# Side-chain swaps in a minibinder against an OmpH family protein

The binder covers a loop and neighboring helices on an OmpH family outer membrane protein from Bacteroidota, a surface that mixes hydrophobic side chains with acidic and other polar ones.

Target: MKYYNEKIILSLIIIASSAVAFSQTNTEDVDMIQAAFGKEKKALMSEYVKLDADKKDAFWNLYDQYETERKELGKKRIALINKYAENYTSMDDAKTTELIKEMSKISSDYEKLMSSYFAKLSKAAGAKPAAQFYQMEAYLLSVIRVEIMNNIPFIGELDY

Starting design, a helical minibinder of 90 residues: MTKEERKERYYARLRQYFELAYPLVDATPEQQEAVAAQMSFPAAIVLMLVLAAFQAKKDEIDREHPGRPLTPEDLDRIWEKLQEVFPPPQ

Co-folded model of the target and the binder:
């Protein structure tokens, strides 16, 4: 128990000396968010999608390619949300219009990417596994966005 | 920057979160939120994800060895879990 109290005190000292290291956005932080959510998403997807054994390699190779491209869009979305959260109280009409245009572009690019990989997956593994990908991906991306934006009411409106 | 330099920076940053999480995992939710409130939005998300993964692995270890404080070997297992949860980008 004594070492437990000293551990908490040492933590507070470490936190205070590291405040600058965590108070600014770091490129690695966005990559970590995407890595953690991408791994969980793939695990759920693999549990949900029903594939013939001879189709598994082709399907998951295409899924991994899709995920690489999706993560680039995810980086853009996280950066936009962070920029908006930082500037919430200073938004004028021009900045608000620009934000919505950027969000709309990202949403359009997501839809194009998902539709493109539905076509590729359908050819490689059949329409039913590809539809399972499409429907589950759309669901999981929405869940992840809600979880990320839960404590930013203004951003929650922009997600829908 | 080379691929190896980016990977090294990624693991160095993940190590910072691991070191921060170790003393925080047994803190109250209010104390954890107070730390997160001082962080940027992305950093706060990473911390909460790291704490969740840390706690999950710690609970597994605690079931194996009830009542025992974490050893250096236990911490290596938790670190390995974090690397698994947060694989570096390609």
């Amino acid at each position: 128990m004594k070492y437990y109290n000293e551990k908490i005190i040492l933590s507070l000292i470490i936190i205070a000396s590291s405040a600058v290291a965590f108070s600014q956005t770091n490129t690695e932080d966005v990559d970590m968010i995407q890595a953690a959510f991408g791994k969980e998403k793939k695990a759920l997807m693999s549990e949900y999608v029903k594939l013939d054994a001879d189709k598994k390699d082709a399907f998951w190779n295409l899924y991994d390619q899709y995920e690489t491209e999706r993560k680039e869009l995810g980086k853009k979305r996280i950066a936009l949300i962070n920029k908006y959260a930082e500037n919430y109280t200073s938004m004028d009409d021009a900045k608000t219009t620009e934000l919505i245009k950027e969000m709309s572009k990202i949403s359009s690019d997501y839809e194009k990417l998902m539709s493109s990989y539905f076509a590729k997956l359908s050819k490689a593994a059949g329409a039913k596994p590809a539809a399972q990908f499409y429907q589950m991906e759309a669901y999981l991306l929405s869940v992840i966005r809600v979880e990320i934006m839960n404590n930013i009411p203004f951003i929650g409106e922009l997600d829908y | 920057m080379t691929k190896e330099e980016r990977k090294e920076r990624y693991y160095a940053r993940l190590r910072q979160y691991f070191e921060l999480a170790y003393p925080l995992v047994d803190a109250t939710p209010e104390q954890q939120e107070a730390v997160a409130a001082q962080m940027s939005f992305p950093a706060a998300i990473v911390l909460m994800l790291v704490l969740a993964a840390f706690q999950a692995k710690k609970d597994e270890i605690d079931r194996e060895h009830p009542g025992r404080p974490l050893t250096p070997e236990d911490l290596d297992r938790i670190w390995e879990k974090l690397q698994e949860v947060f694989p570096p980008p390609q």

All structures and binding effects here are computed estimates, untested by experiment. Swaps are always in the binder, and each variant is built from the running best, which stays in place unless beaten.

## Variant 1

Binder Q38 grazes target S23, while S40 meets target Q24 and shares a backbone hydrogen bond with F22. Would Q38H/S40I likely compromise the binder's hold?

Prediction: Yes, severely. H38 reaches target I15, and I40 keeps the backbone bond while touching target S23, Q24 and T25. Isoleucine may suit this polar loop poorly, but the contacts offer no clear explanation.

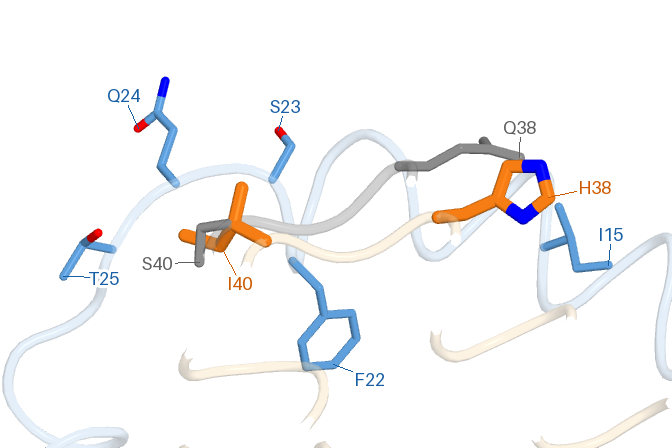
Q38H/S40I near target I15 and F22 to T25, with old side chains gray, new ones orange and target residues blue. In every panel, a dashed line is a polar contact in that particular model; the text goes by what most predictions agree on, which may be fewer bonds.

## Variant 2

Binder P23, P42 and P87 rest on target S11, N82 and A35, respectively. Does P23Y/P42G/P87M weaken or strengthen binding?

Prediction: It weakens binding greatly, and no reliable complex emerges. Losing three prolines may make the binder too flexible.

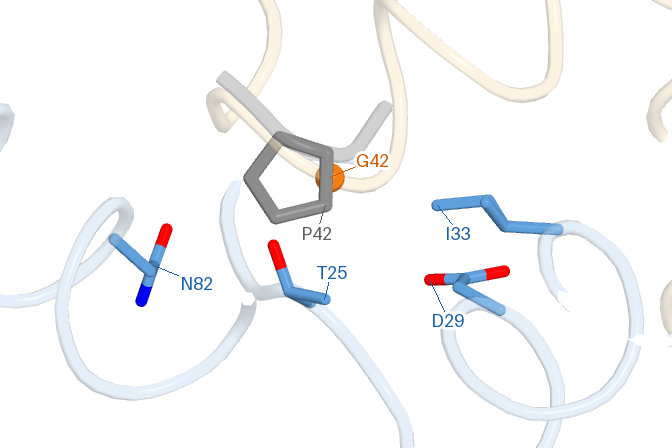
P42G beside target T25, D29, I33 and N82.

## Variant 3

Binder Y17 touches target F22 and M32 and hydrogen-bonds to D29. Binder D26 skims target K7, and F86 covers target M32 and A36. Does the Y17V/D26Y/F86Q variant bind more tightly than the running best?

Prediction: No, far less tightly, with its placement uncertain. Removing two aromatic rings from around target M32 is a plausible cause.

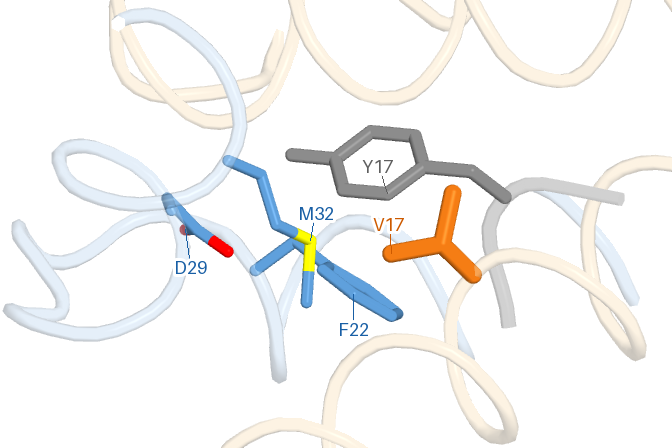
Y17V beside target F22, D29 and M32.

## Variant 4

Binder Y10 lies against target E28, D31 and M32, and P42 against target N82. Is binding lower or higher after Y10F/P42V?

Prediction: Higher, and this becomes the running best. F10 retains target D31 and M32, while V42, in helix 3, touches target T25, D29, I78 and N82. Branched valine may fill this space better, though phenylalanine could also contribute.

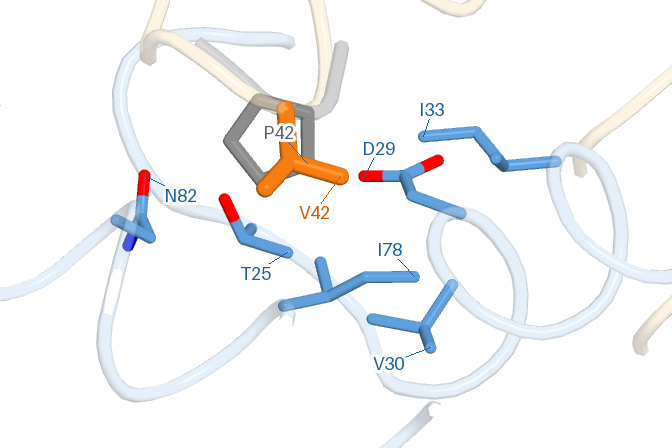
P42V among target T25, D29, I78 and N82.

## Variant 5

Binder L70, in a loop, has no lasting target contact, while F86, in helix 4, covers target M32 and A36. Would L70V/F86V likely loosen the binder's hold?

Prediction: Yes, greatly. V86 keeps only target M32, and binder F41 and L49 lose target A85 and F37, respectively. Valine is probably too short to replace the ring, although L70V might also disturb the fold.

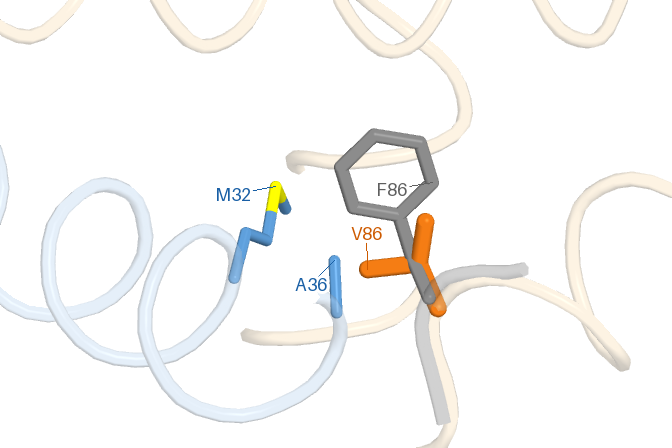
F86V beside target M32 and A36.

## Variant 6

Binder Y22 lacks a consistent target partner, and Q38 now touches target A19. Does Y22S/Q38F weaken or strengthen binding?

Prediction: It weakens binding sharply, leaving no dependable arrangement. Both variants that replace Q38 fare badly, but neither isolates that swap.

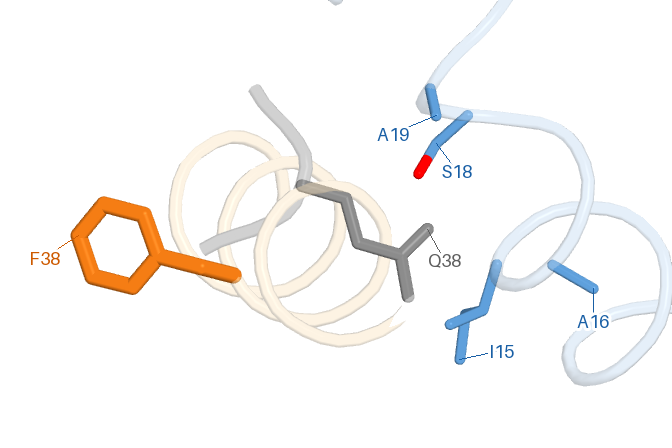
Q38F overlaid on the earlier pose, near target I15, S18 and A19.

## Variant 7

Binder S40 hydrogen-bonds to target F22 and T25, F41 touches target I81, A85, I148 and I152, and M48 has no regular partner. Does the S40N/F41V/M48K variant bind more tightly than the running best?

Prediction: Yes, more tightly, and all three swaps carry forward. N40 keeps the backbone bond to target F22 and hydrogen-bonds to N82. V41 meets target N82, A85 and N151, and K48 hydrogen-bonds to target N151. Pairing with these two asparagines may explain the gain, though no swap earns sole credit.

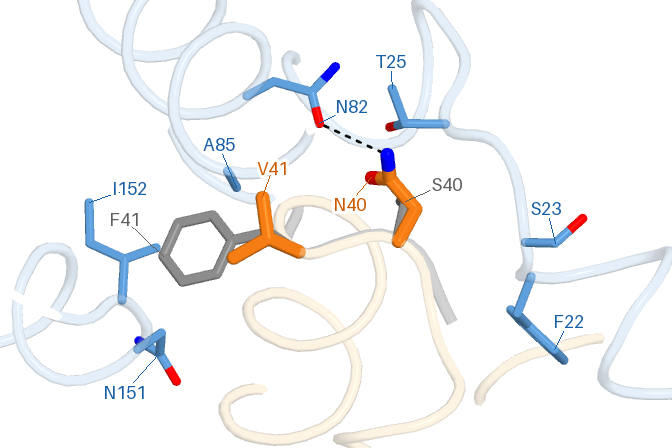
S40N/F41V near target F22, N82, A85 and N151.

## Variant 8

Binder L14 leans on target M32, and V41 on target N82, A85 and N151. Is binding lower or higher after L14A/V41F?

Prediction: Much lower, without a convincing bound structure. Earlier designs accommodate F41, so suspicion falls on alanine uncovering target M32, although the ring may fit less well beside binder N40 and K48.

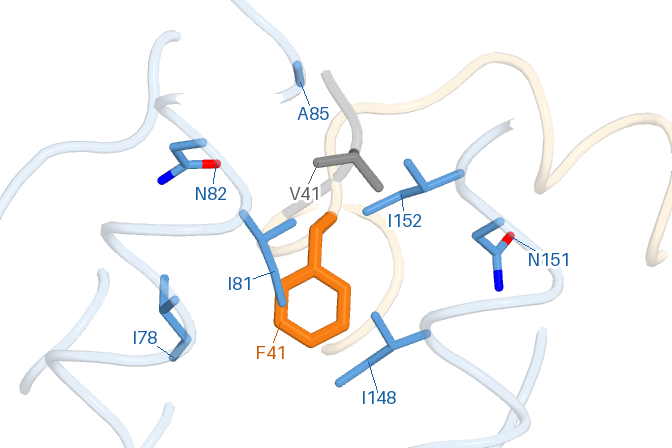
V41F among target I81, N82, A85, N151 and I152.

## Variant 9

Binder F10, R13 and V46 all touch target M32. R13 also forms a salt bridge with target D29, and V46 lies against target D29 and I33. Would F10V/R13H/V46D likely compromise the binder's hold?

Prediction: Yes, badly, and the binder cannot be placed reliably. Histidine probably forfeits the salt bridge, while aspartate brings a like charge near target D29.

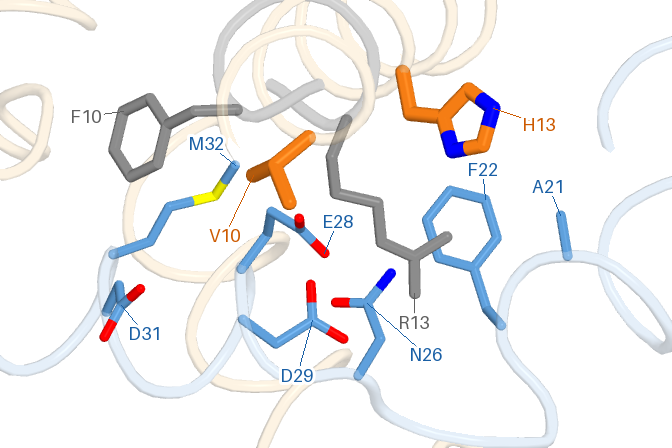
F10V/R13H overlaid on the earlier pose, near target E28, D29 and M32.

## Variant 10

Binder Y17 spans target F22, D29 and M32, while L49 sits on target I33 and F37. Does Y17L/L49I weaken or strengthen binding?

Prediction: It weakens binding greatly, with no trustworthy fit. Hydrophobicity alone seems insufficient: leucine cannot hydrogen-bond to target D29 as tyrosine does, and isoleucine branches differently from the leucine it replaces.

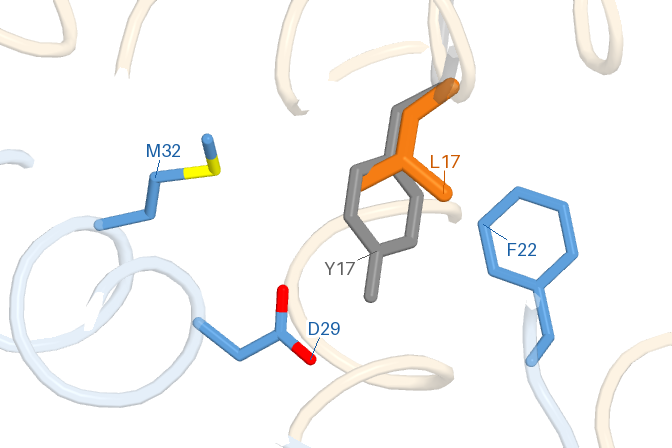
Y17L overlaid on the earlier pose, beside target F22, D29 and M32.

## Variant 11

Binder P23 touches target S11, and P89, in the tail, touches target D31. Does the P23D/P89L variant bind more tightly than the running best?

Prediction: No, less tightly. D23 meets target I14, and L89 reaches target D31, A35 and K71. Placing a charge against hydrophobic I14, or losing proline's rigidity, may outweigh the added contacts.

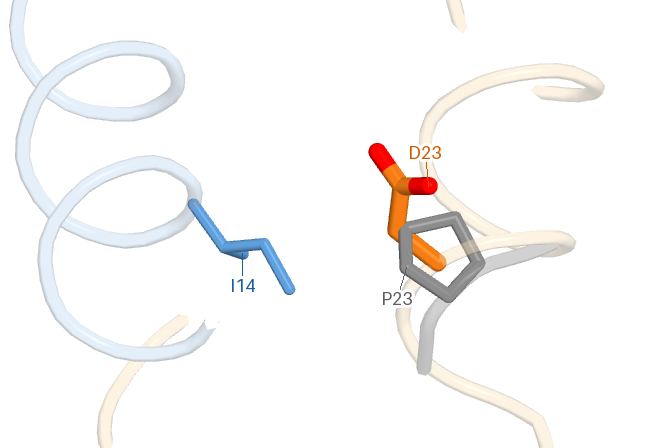
P23D beside target I14, with the old binder overlaid on the new pose.

## Variant 12

Binder Y17 and L20 both touch target F22, while Y17 and K48 hydrogen-bond to target D29 and N151, respectively. Is binding lower or higher after Y17T/L20Y/K48R?

Prediction: Far lower, and the complex is poorly defined. Threonine probably lacks tyrosine's reach. All three replacements of Y17 accompany large losses, though always alongside other swaps.

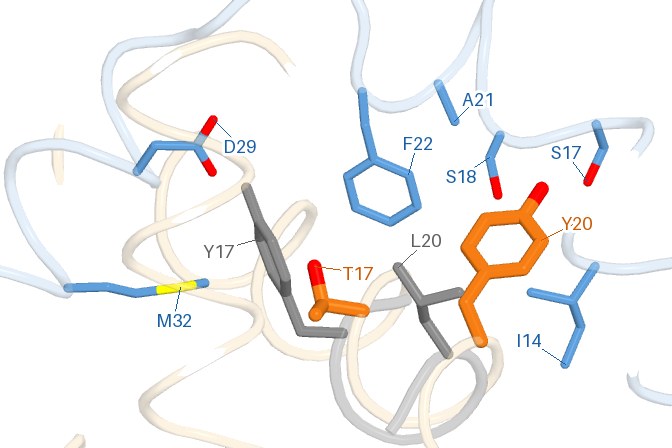
Y17T/L20Y overlaid on the earlier pose, near target F22, D29 and M32.

## Variant 13

Binder V35, in helix 2, now has no persistent target contact, and P87 rests on target A35. Would V35T/P87G likely compromise the binder's hold?

Prediction: Unlikely; the hold probably tightens, making this the running best. T35 only brushes target I15 and S18, while the G87 backbone hydrogen-bonds to target K39. Elsewhere, binder R13 gains a bond to the target Q24 backbone, and binder F10 and P89 leave target D31. Glycine may let the tail settle against K39, but its effect is not isolated.

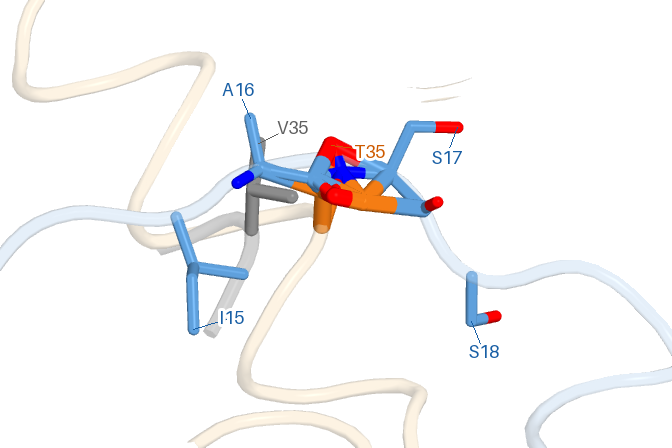
V35T beside target I15 to S18.

## Variant 14

Binder A44 makes no sustained target contact, whereas L49 covers target I33 and F37. Does A44S/L49S weaken or strengthen binding?

Prediction: It weakens binding severely, and no credible docking results. Small, polar serine likely leaves that hydrophobic patch bare, and two serines may destabilize helix 3.

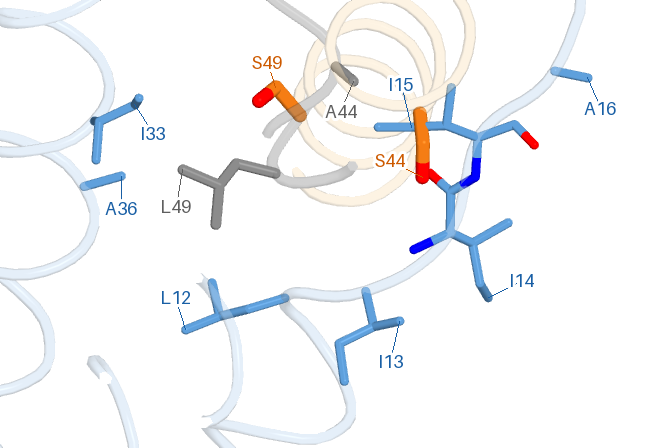
A44S/L49S overlaid on the earlier pose, near target L12 to A16, I33 and A36.

## Variant 15

Binder V42 nestles among target T25, I78 and N82, and A43 abuts target F22. Does the V42A/A43T variant bind more tightly than the running best?

Prediction: No, much less tightly, with its position unresolved. Alanine may leave a gap, as glycine may in variant 2, while threonine could crowd target F22.

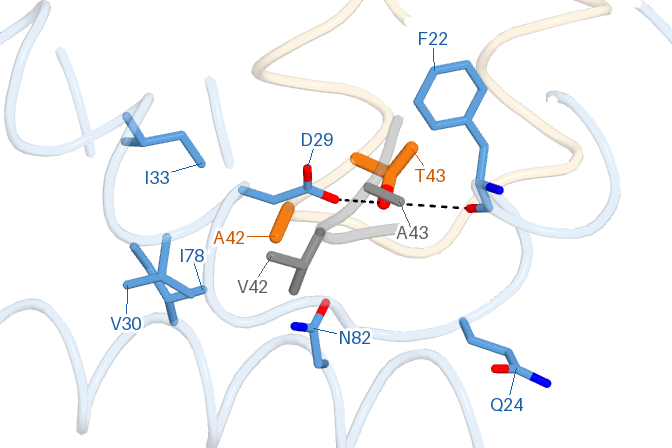
V42A/A43T near target F22, I78 and N82.

## Variant 16

Binder R13 pairs with target D29 and hydrogen-bonds to the backbone of target A21 and Q24. Binder K48 bonds to target N151. Is binding lower or higher after R13W/K48W?

Prediction: Far lower, with no clear binding mode. Bulky, uncharged tryptophans probably cannot reproduce this polar network.

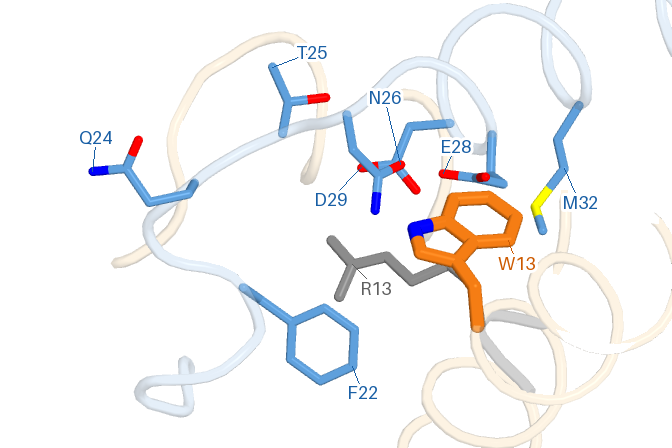
R13W overlaid on the earlier pose, near target F22, Q24, D29 and M32.

## What the target wants

The best design is variant 13, which carries Y10F/V35T/S40N/F41V/P42V/M48K/P87G and is predicted to bind far better than the start.

Final design: MTKEERKERFYARLRQYFELAYPLVDATPEQQEATAAQMNVVAAIVLKLVLAAFQAKKDEIDREHPGRPLTPEDLDRIWEKLQEVFGPPQ

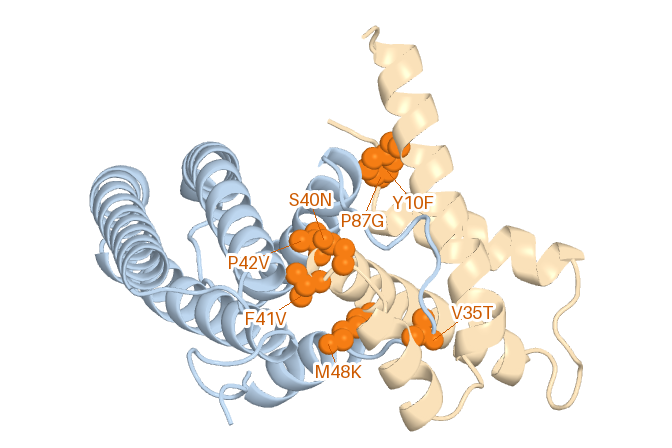
The final complex, with the target pale blue, the binder pale orange and side chains that differ from the start as orange spheres.

Because swaps come in groups, preferences at single positions are inferences. The predictions favor well-fitted hydrophobic cover: binder F10, L14, Y17, V46 and F86 around target M32, binder L20 and small A43 against target F22, V42 against target I78, and L49 over target I33 and F37.

They also favor specific polar partners: binder R9 for target E28, R13 and Y17 for target D29, N40 for target N82 and the F22 backbone, K48 for target N151, and a flexible backbone at G87 for target K39.

They disfavor shrinking the large hydrophobic anchors, replacing binder R13 or Y17, and placing an acid near target D29. Extra contacts alone do not ensure better predicted binding.